# A helical minibinder against FliJ

The target was the flagellar export protein FliJ from Xylanivirga thermophila: MKKFKFTLQTLMDVKLAKKKQLLFELSIQLEYLEQQQNVLDGLNRKKQESVQNMYEFASDGATINLLRAYSDFNAMIEKDISVQYEKIEHTEGQIKAIREKLIDLFKEIDMLKDLKDRQYVEFCQQMDKREAAIIDELLTYKVGQGGRTYE

The starting design was a 93-residue minibinder: SASKSRRKIIIKLAKMVIETLQEVLDKLEEVNDEEDSEEQKEIRKELKEIISNQLDLLKKILKKLEDGKDEKVRSYLKDYEKLRKRFQKLADQ

Here is the predicted structure of the unmutated complex.
Amino acid sequence: MKKFKFTLQTLMDVKLAKKKQLLFELSIQLEYLEQQQNVLDGLNRKKQESVQNMYEFASDGATINLLRAYSDFNAMIEKDISVQYEKIEHTEGQIKAIREKLIDLFKEIDMLKDLKDRQYVEFCQQMDKREAAIIDELLTYKVGQGGRTYE
Amino acid sequence: SASKSRRKIIIKLAKMVIETLQEVLDKLEEVNDEEDSEEQKEIRKELKEIISNQLDLLKKILKKLEDGKDEKVRSYLKDYEKLRKRFQKLADQ
């Protein structure tokens, strides 16, 4: 008894596995982005507090050495913020690339699903034709043997 | 803490990938290759090897994610990504 076999089933299975792999990688990159945003928020709070403290201390007559220390610290925080933006941009680039690959892969999988559906319909039609041919052959064989049925 | 819910989703996805890759590996081992060219046989052999190595890496990644030990995961993910790119190249042939 013949069963339906999709000629590209292995290819479709491999592409479905690829989709799941990309979704896994996407979920990891989204967690990285969230963590990176939290770090940036912390750096921005540190800078805001430090600038406010320096302003208040300067108003009370701070020494030039202490004000210089605050200024150096704020410059270091600004550098850290700049580096953090670069990390965020890199992760966002990775996320965009993964999404683009997923869109293309969804299209490929949909085309394979459509092809599978068409092959299944064709298979069913061929089975119907084969059954009809078998019935015709049996009727011809029965007549050729000279059998005559009463009733 | 950033999200226990997101870690749960990442773990679930890793398990789904492991299961899916194991199924593909099993199907590739069942393929009748009587009509395959030597090139097709070699591609299928290399694809089986890549999937097996991916499964080994994903199982290590899953264990580290479940244990909450994220430092080693990035190294395994880098190796896994290299294998995935090779997998994609072979699958497109």
């Amino acid at each position: 008894m013949k069963k339906f076999k999709f000629t590209l089933q292995t290819l479709m299975d491999v592409k479905l596995a690829k989709k799941k792999q990309l979704l896994f990688e996407l979920s990891i990159q989204l967690e990285y982005l969230e963590q990176q945003q939290n770090v940036l928020d912390g750096l921005n709070r540190k800078k805001q507090e430090s600038v406010q403290n320096m302003y208040e201390f300067a108003s009370d007559g701070a020494t030039i050495n202490l004000l210089r220390a605050y200024s150096d610290f704020n410059a270091m925080i600004e550098k850290d913020i700049s580096v953090q933006y670069e990390k965020i941009e890199h992760t966002e680039g990775q996320i965009k690339a993964i999404r683009e690959k997923l869109i293309d892969l969804f299209k490929e999988i949909d085309m394979l699903k459509d092809l599978k559906d068409r092959q299944y319909v064709e298979f069913c039609q061929q089975m119907d034709k084969r059954e009809a041919a078998i019935i015709d052959e049996l009727l011809t064989y029965k007549v050729g043997q000279g059998g005559r049925t009463y009733e | 803490s950033a999200s226990k819910s997101r870690r749960k989703i990442i773990i679930k996805l890793a398990k789904m990938v492991i299961e899916t890759l194991q199924e593909v590996l099993d199907k590739l081992e069942e393929v009748n290759d009587e009509e395959d060219s030597e090139e097709q046989k070699e591609i299928r052999k290399e694809l089986k090897e890549i999937i097996s190595n991916q499964l080994d890496l994903l199982k290590k990644i899953l264990k580290k994610l479940e244990d909450g030990k994220d430092e080693k995961v990035r190294s395994y993910l880098k190796d896994y990504e290299k294998l995935r790119k090779r997998f994609q190249k072979l699958a497109d042939q």

The site lay on a helical stretch of FliJ, roughly from T10 to Q35, with nonpolar V14, F24 and I28 set among polar and charged residues. Binder helices 1 and 3 made most of the contacts, while helix 2 reached the target's Q21 and F24. All structures and effects on binding described here are a model's estimates, not measurements.

## Along helix 1

The first variant was T20->A/Q93->M. Binder T20 had packed against target A17 and K20, hydrogen-bonding to the lysine, while Q93 had no lasting contact. The variant was predicted to outperform the starting design and became the working design. A20 retained the contact with target A17, and M93 stayed off the interface. Binder M16, L21 and V24 gained packing on target K20, Q21 and V14, respectively. A smaller side chain may have let helix 1 settle closer, though neither substitution was tested alone.

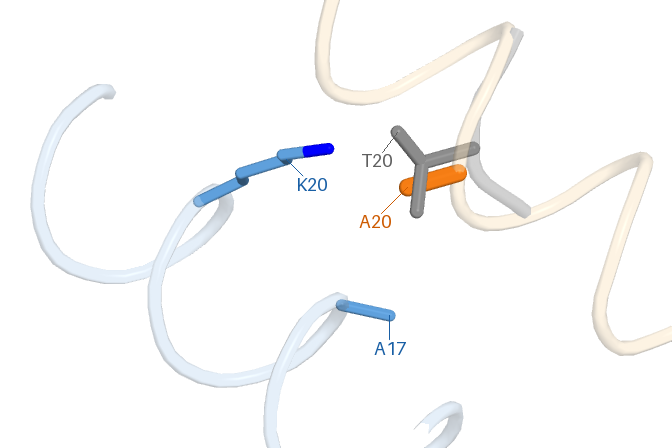
T20->A near target A17 and K20, with the old side chain gray, the new one orange and target residues blue. These views use one predicted model apiece and draw its polar contacts as dashes; some don't hold up in repeat predictions, and the text doesn't count them.

R6->Q replaced an arginine that lay against target L30 and E31 and formed a salt bridge with E34. The predicted association was on par with the working design, so R6 stayed. Glutamine hydrogen-bonded to target E34, suggesting that a neutral polar partner could serve at this edge.

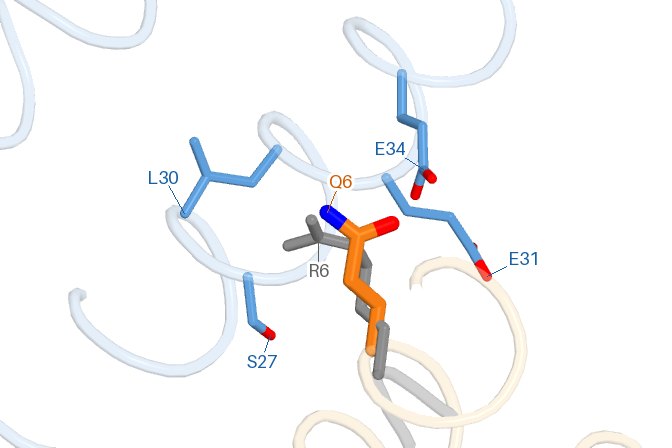
R6->Q beside target S27, L30, E31 and E34.

## Around the target's F24 and Q21

R74->W/L77->V altered helix 3, where R74 had packed on and hydrogen-bonded to target Y32, and L77 had covered F24 and I28. The expected effect on affinity was detrimental, and the pair was dropped. W74 lay against target I28, E31 and Y32 without the hydrogen bond, while the shorter V77 no longer reached F24. Either loss could have been responsible.

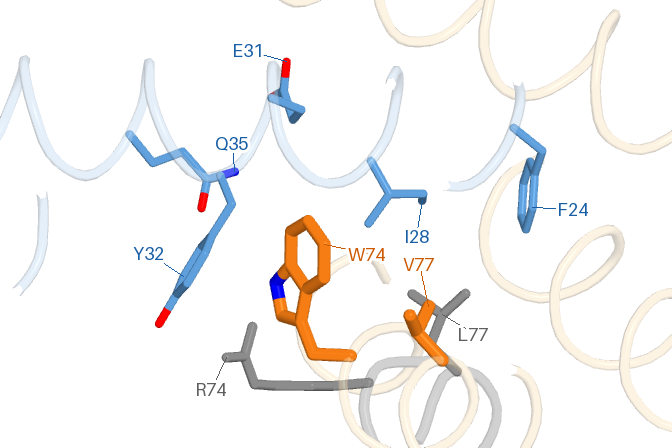
R74->W/L77->V with target F24, I28, E31, Y32 and Q35.

In I10->Y/L21->F, the replaced isoleucine had nestled among target F24, S27, I28 and E31, and the leucine had touched Q21. Predicted affinity stood far below that of the working design, and the variant was discarded. It had no reliable bound position from which to read contacts. Crowding by one or both aromatic rings was a plausible cause.

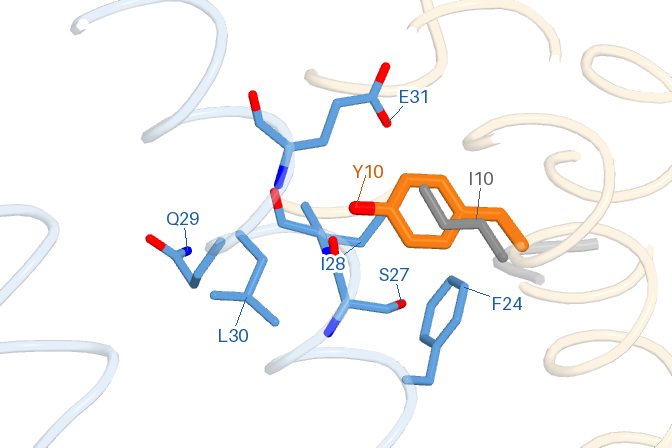
I10->Y, laid onto the earlier design's pose, among target F24, S27, I28, Q29, L30 and E31.

A20->T/F87->E restored the threonine where alanine had touched target A17, and replaced a ring resting on target V14 and K18. The modelled interaction lost much of its strength, so neither substitution was kept. T20 recovered its hydrogen bond to target K20, but E87 only grazed V14 and Q21, and binder L13 lost its packing on target L23 and F24. A charged group probably made poor cover for the target's valine, although the threonine may have shared the blame.

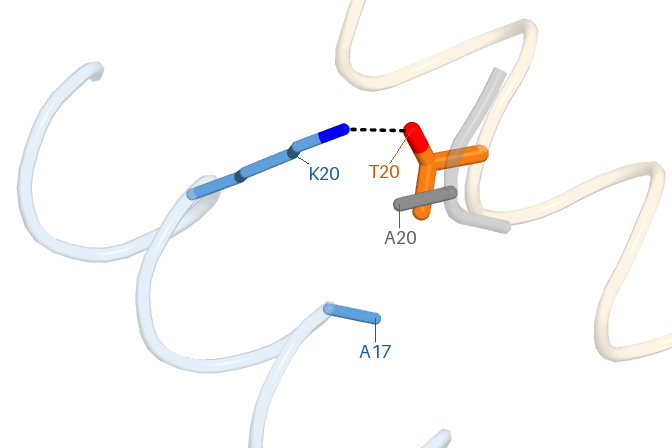
A20->T beside target A17 and K20.

Y80->T removed a tyrosine that packed on target Q21 and F24 and hydrogen-bonded to Q21. Predicted binding dropped sharply, and Y80 was retained. Threonine merely brushed target K18 and E25, and binder L21 lost its contact with target Q21. Threonine also has a hydroxyl, but it apparently lacked the reach and broad surface of the tyrosine ring.

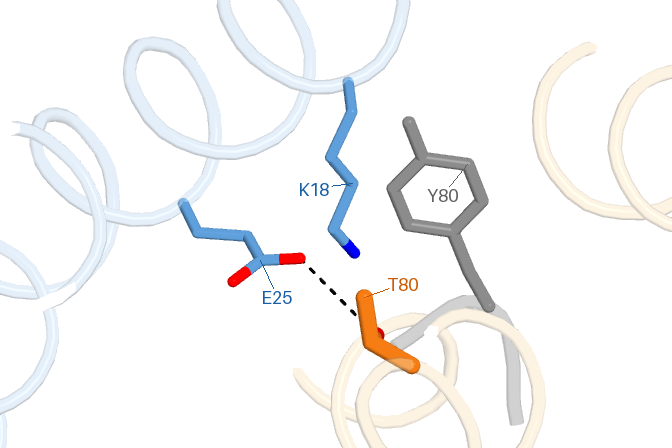
Y80->T near target K18 and E25, with the old binder laid onto the new pose.

## The acidic residues of the site

R6->K/K27->R exchanged basic residues: R6 had touched target L30 and E31 and paired with E34, while K27 had paired with D13. The variant's predicted binding paralleled that of the working design, which was left unchanged. Both salt bridges survived, and R27 packed on target Q9 and T10. Either basic side chain seemed adequate at these ends of the site.

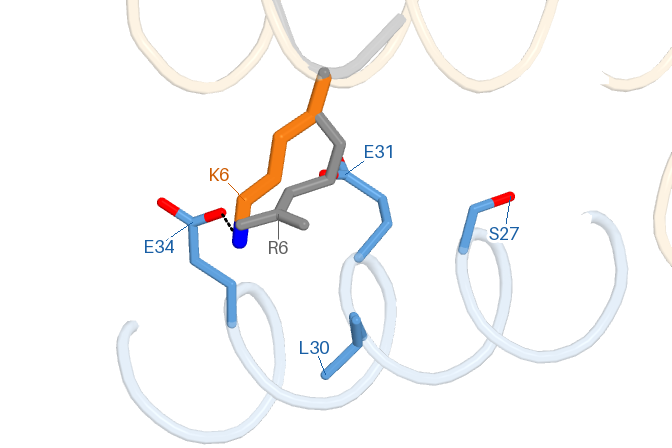
R6->K beside target S27, L30, E31 and E34.

I10->T returned to the isoleucine among target F24, S27, I28 and E31. The computed association was favored over the working design, and the substitution was carried forward. Threonine still packed on target F24 and I28, and added hydrogen bonds to S27 and E31. Elsewhere, binder R7 reached target E31 and binder D92 paired with target K15. This pocket is partly nonpolar and partly polar, so a compact side chain offering both a methyl and a hydroxyl likely matched it better.

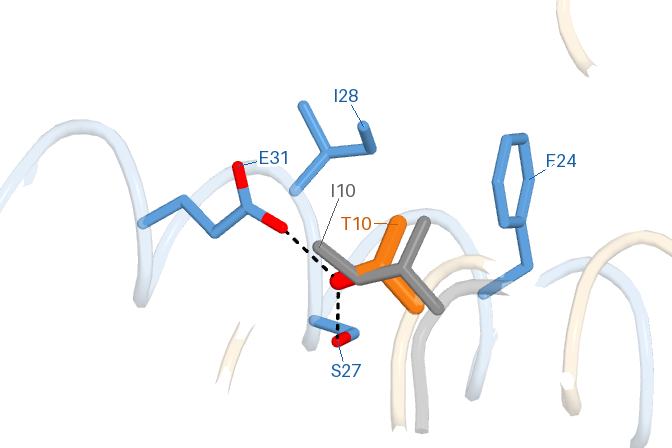
I10->T among target F24, S27, I28 and E31.

E81->S removed a binder glutamate lying close to the like-charged target E25. No effect on affinity was expected, and E81 stayed. Serine made no lasting contact. Any repulsion it relieved was probably weak, as is common between flexible charges exposed to water.

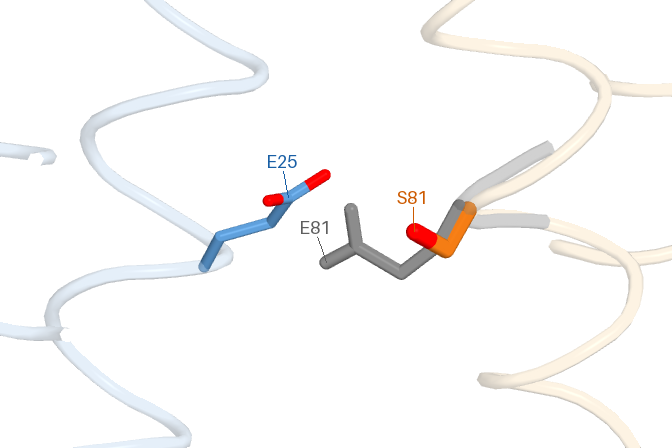
E81->S near target E25.

## The target's K18 and K20, and helix 2

In V17->A/Q88->D, the valine had packed on target K20 and Q21, and the glutamine on K18. Predicted affinity stood above that of the working design, and this variant took its place. Both new residues kept the same partners, while binder L21 regained target Q21 and binder F87 packed on target K18. Alanine may have allowed a closer fit, and aspartate may have suited the nearby lysines, but the contacts did not settle which mattered.

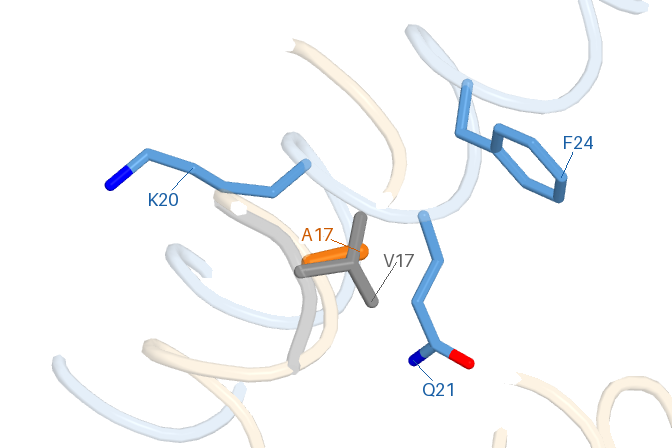
V17->A beside target K20, Q21 and F24.

M16->E replaced a methionine lying along target K20. The modelled interaction kept the strength of the working design, and M16 remained. Glutamate formed a salt bridge with that lysine, perhaps only compensating for the lost packing and the cost of shedding water.

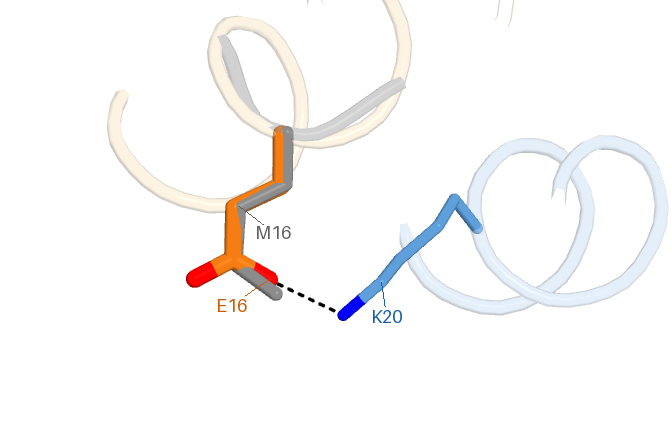
M16->E beside target K20.

L47->A/D88->E shortened a helix 2 leucine that scarcely reached target V14 and lengthened the aspartate resting on target K18. Predicted binding fell steeply, and the variant was set aside. E88 formed salt bridges with target K18 and K101, but the binder shifted, and its R6 lost hold of target L30, E31 and E34. The longer acid may have pulled the binder out of register, or removing the leucine may have loosened its own core.

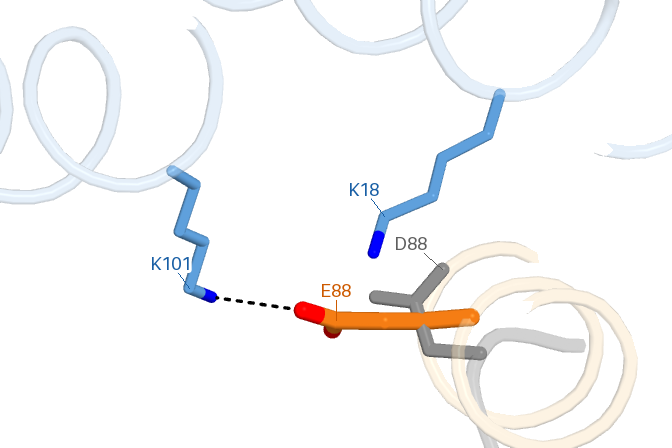
D88->E with target K18 and K101.

Q40->E changed a helix 2 residue with no persistent target contact. Predicted binding matched the working design, and the substitution was not adopted. Glutamate also stayed clear of the target, which presumably explained the indifference.

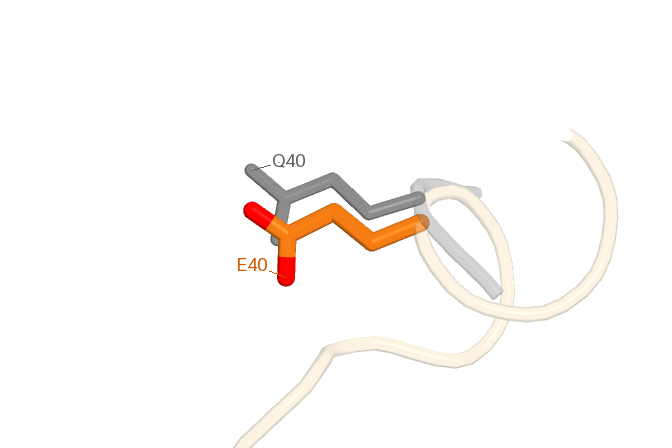
Q40->E, with no target residue close enough to be drawn.

## The packing face of helix 3

F87->L replaced the ring lying on target V14 and K18. The computed association was comparable to that of the working design, so F87 stayed. Leucine gave up target K18 but still covered V14, suggesting that nonpolar cover there mattered more than aromaticity.

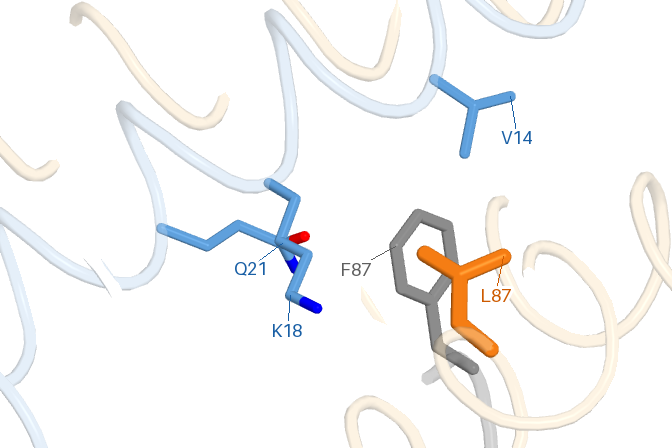
F87->L near target V14, K18 and Q21.

F87->Y added a hydroxyl to the same ring over target V14 and K18. No change in affinity was expected, and phenylalanine was again retained. Tyrosine preserved both contacts and hydrogen-bonded to the backbone of target V14. That bond may simply have replaced one with water.

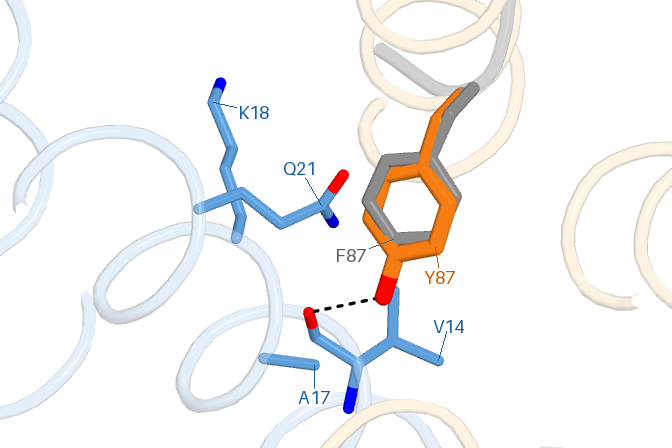
F87->Y with target V14, A17, K18 and Q21.

M16->E/L77->F changed the methionine on target K20 and the leucine on target F24 and I28. Predicted affinity stood level with the working design, and the pair was not taken up. E16 again paired with target K20, while F77 kept F24 and I28 and also reached E25. Since M16->E alone had been neutral, the larger ring appeared to be tolerated without adding anything.

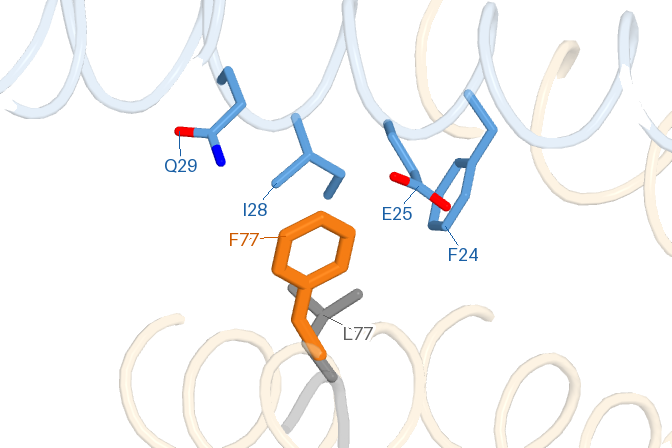
L77->F against target F24, E25, I28 and Q29.

## The complete interface

The best design carried I10->T, V17->A, T20->A, Q88->D and Q93->M. It was predicted to bind far better than the starting design, with a confidently modelled interface.

Its sequence was: SASKSRRKITIKLAKMAIEALQEVLDKLEEVNDEEDSEEQKEIRKELKEIISNQLDLLKKILKKLEDGKDEKVRSYLKDYEKLRKRFDKLADM

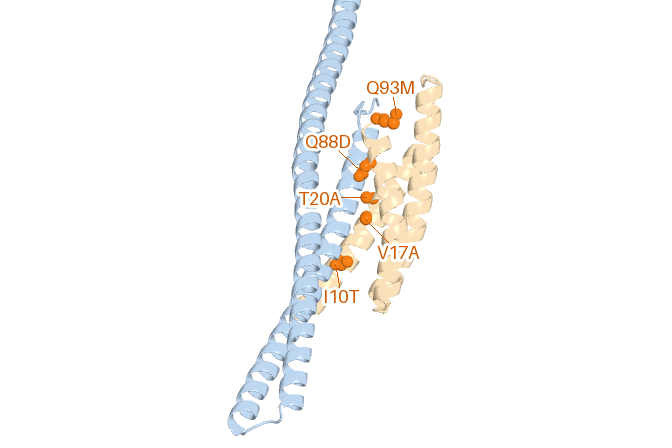
The final complex, with the target pale blue, the binder pale orange and side chains that differ from the start as orange spheres.

The predictions favored nonpolar cover for the target's F24 and I28, supplied by binder L77 with help on F24 from L13, A14, L58 and L65. The clearest single-position preferences were threonine at binder position 10, bridging that patch and target S27 and E31, and tyrosine at 80, reaching target Q21. Position 87 accepted phenylalanine, leucine or tyrosine over target V14. Alanines at 17 and 20 and aspartate at 88 were favored too, though only as parts of paired substitutions.

At the edges, the predictions accepted a basic or neutral polar residue at binder position 6 and either lysine or arginine at 27, while extra salt bridges did not reliably help. They argued most directly against shortening Y80. From paired substitutions, they also cautioned against aromatic bulk at 10 and 21, an acid at 87, tryptophan at 74 with valine at 77, and trimming L47 while lengthening D88.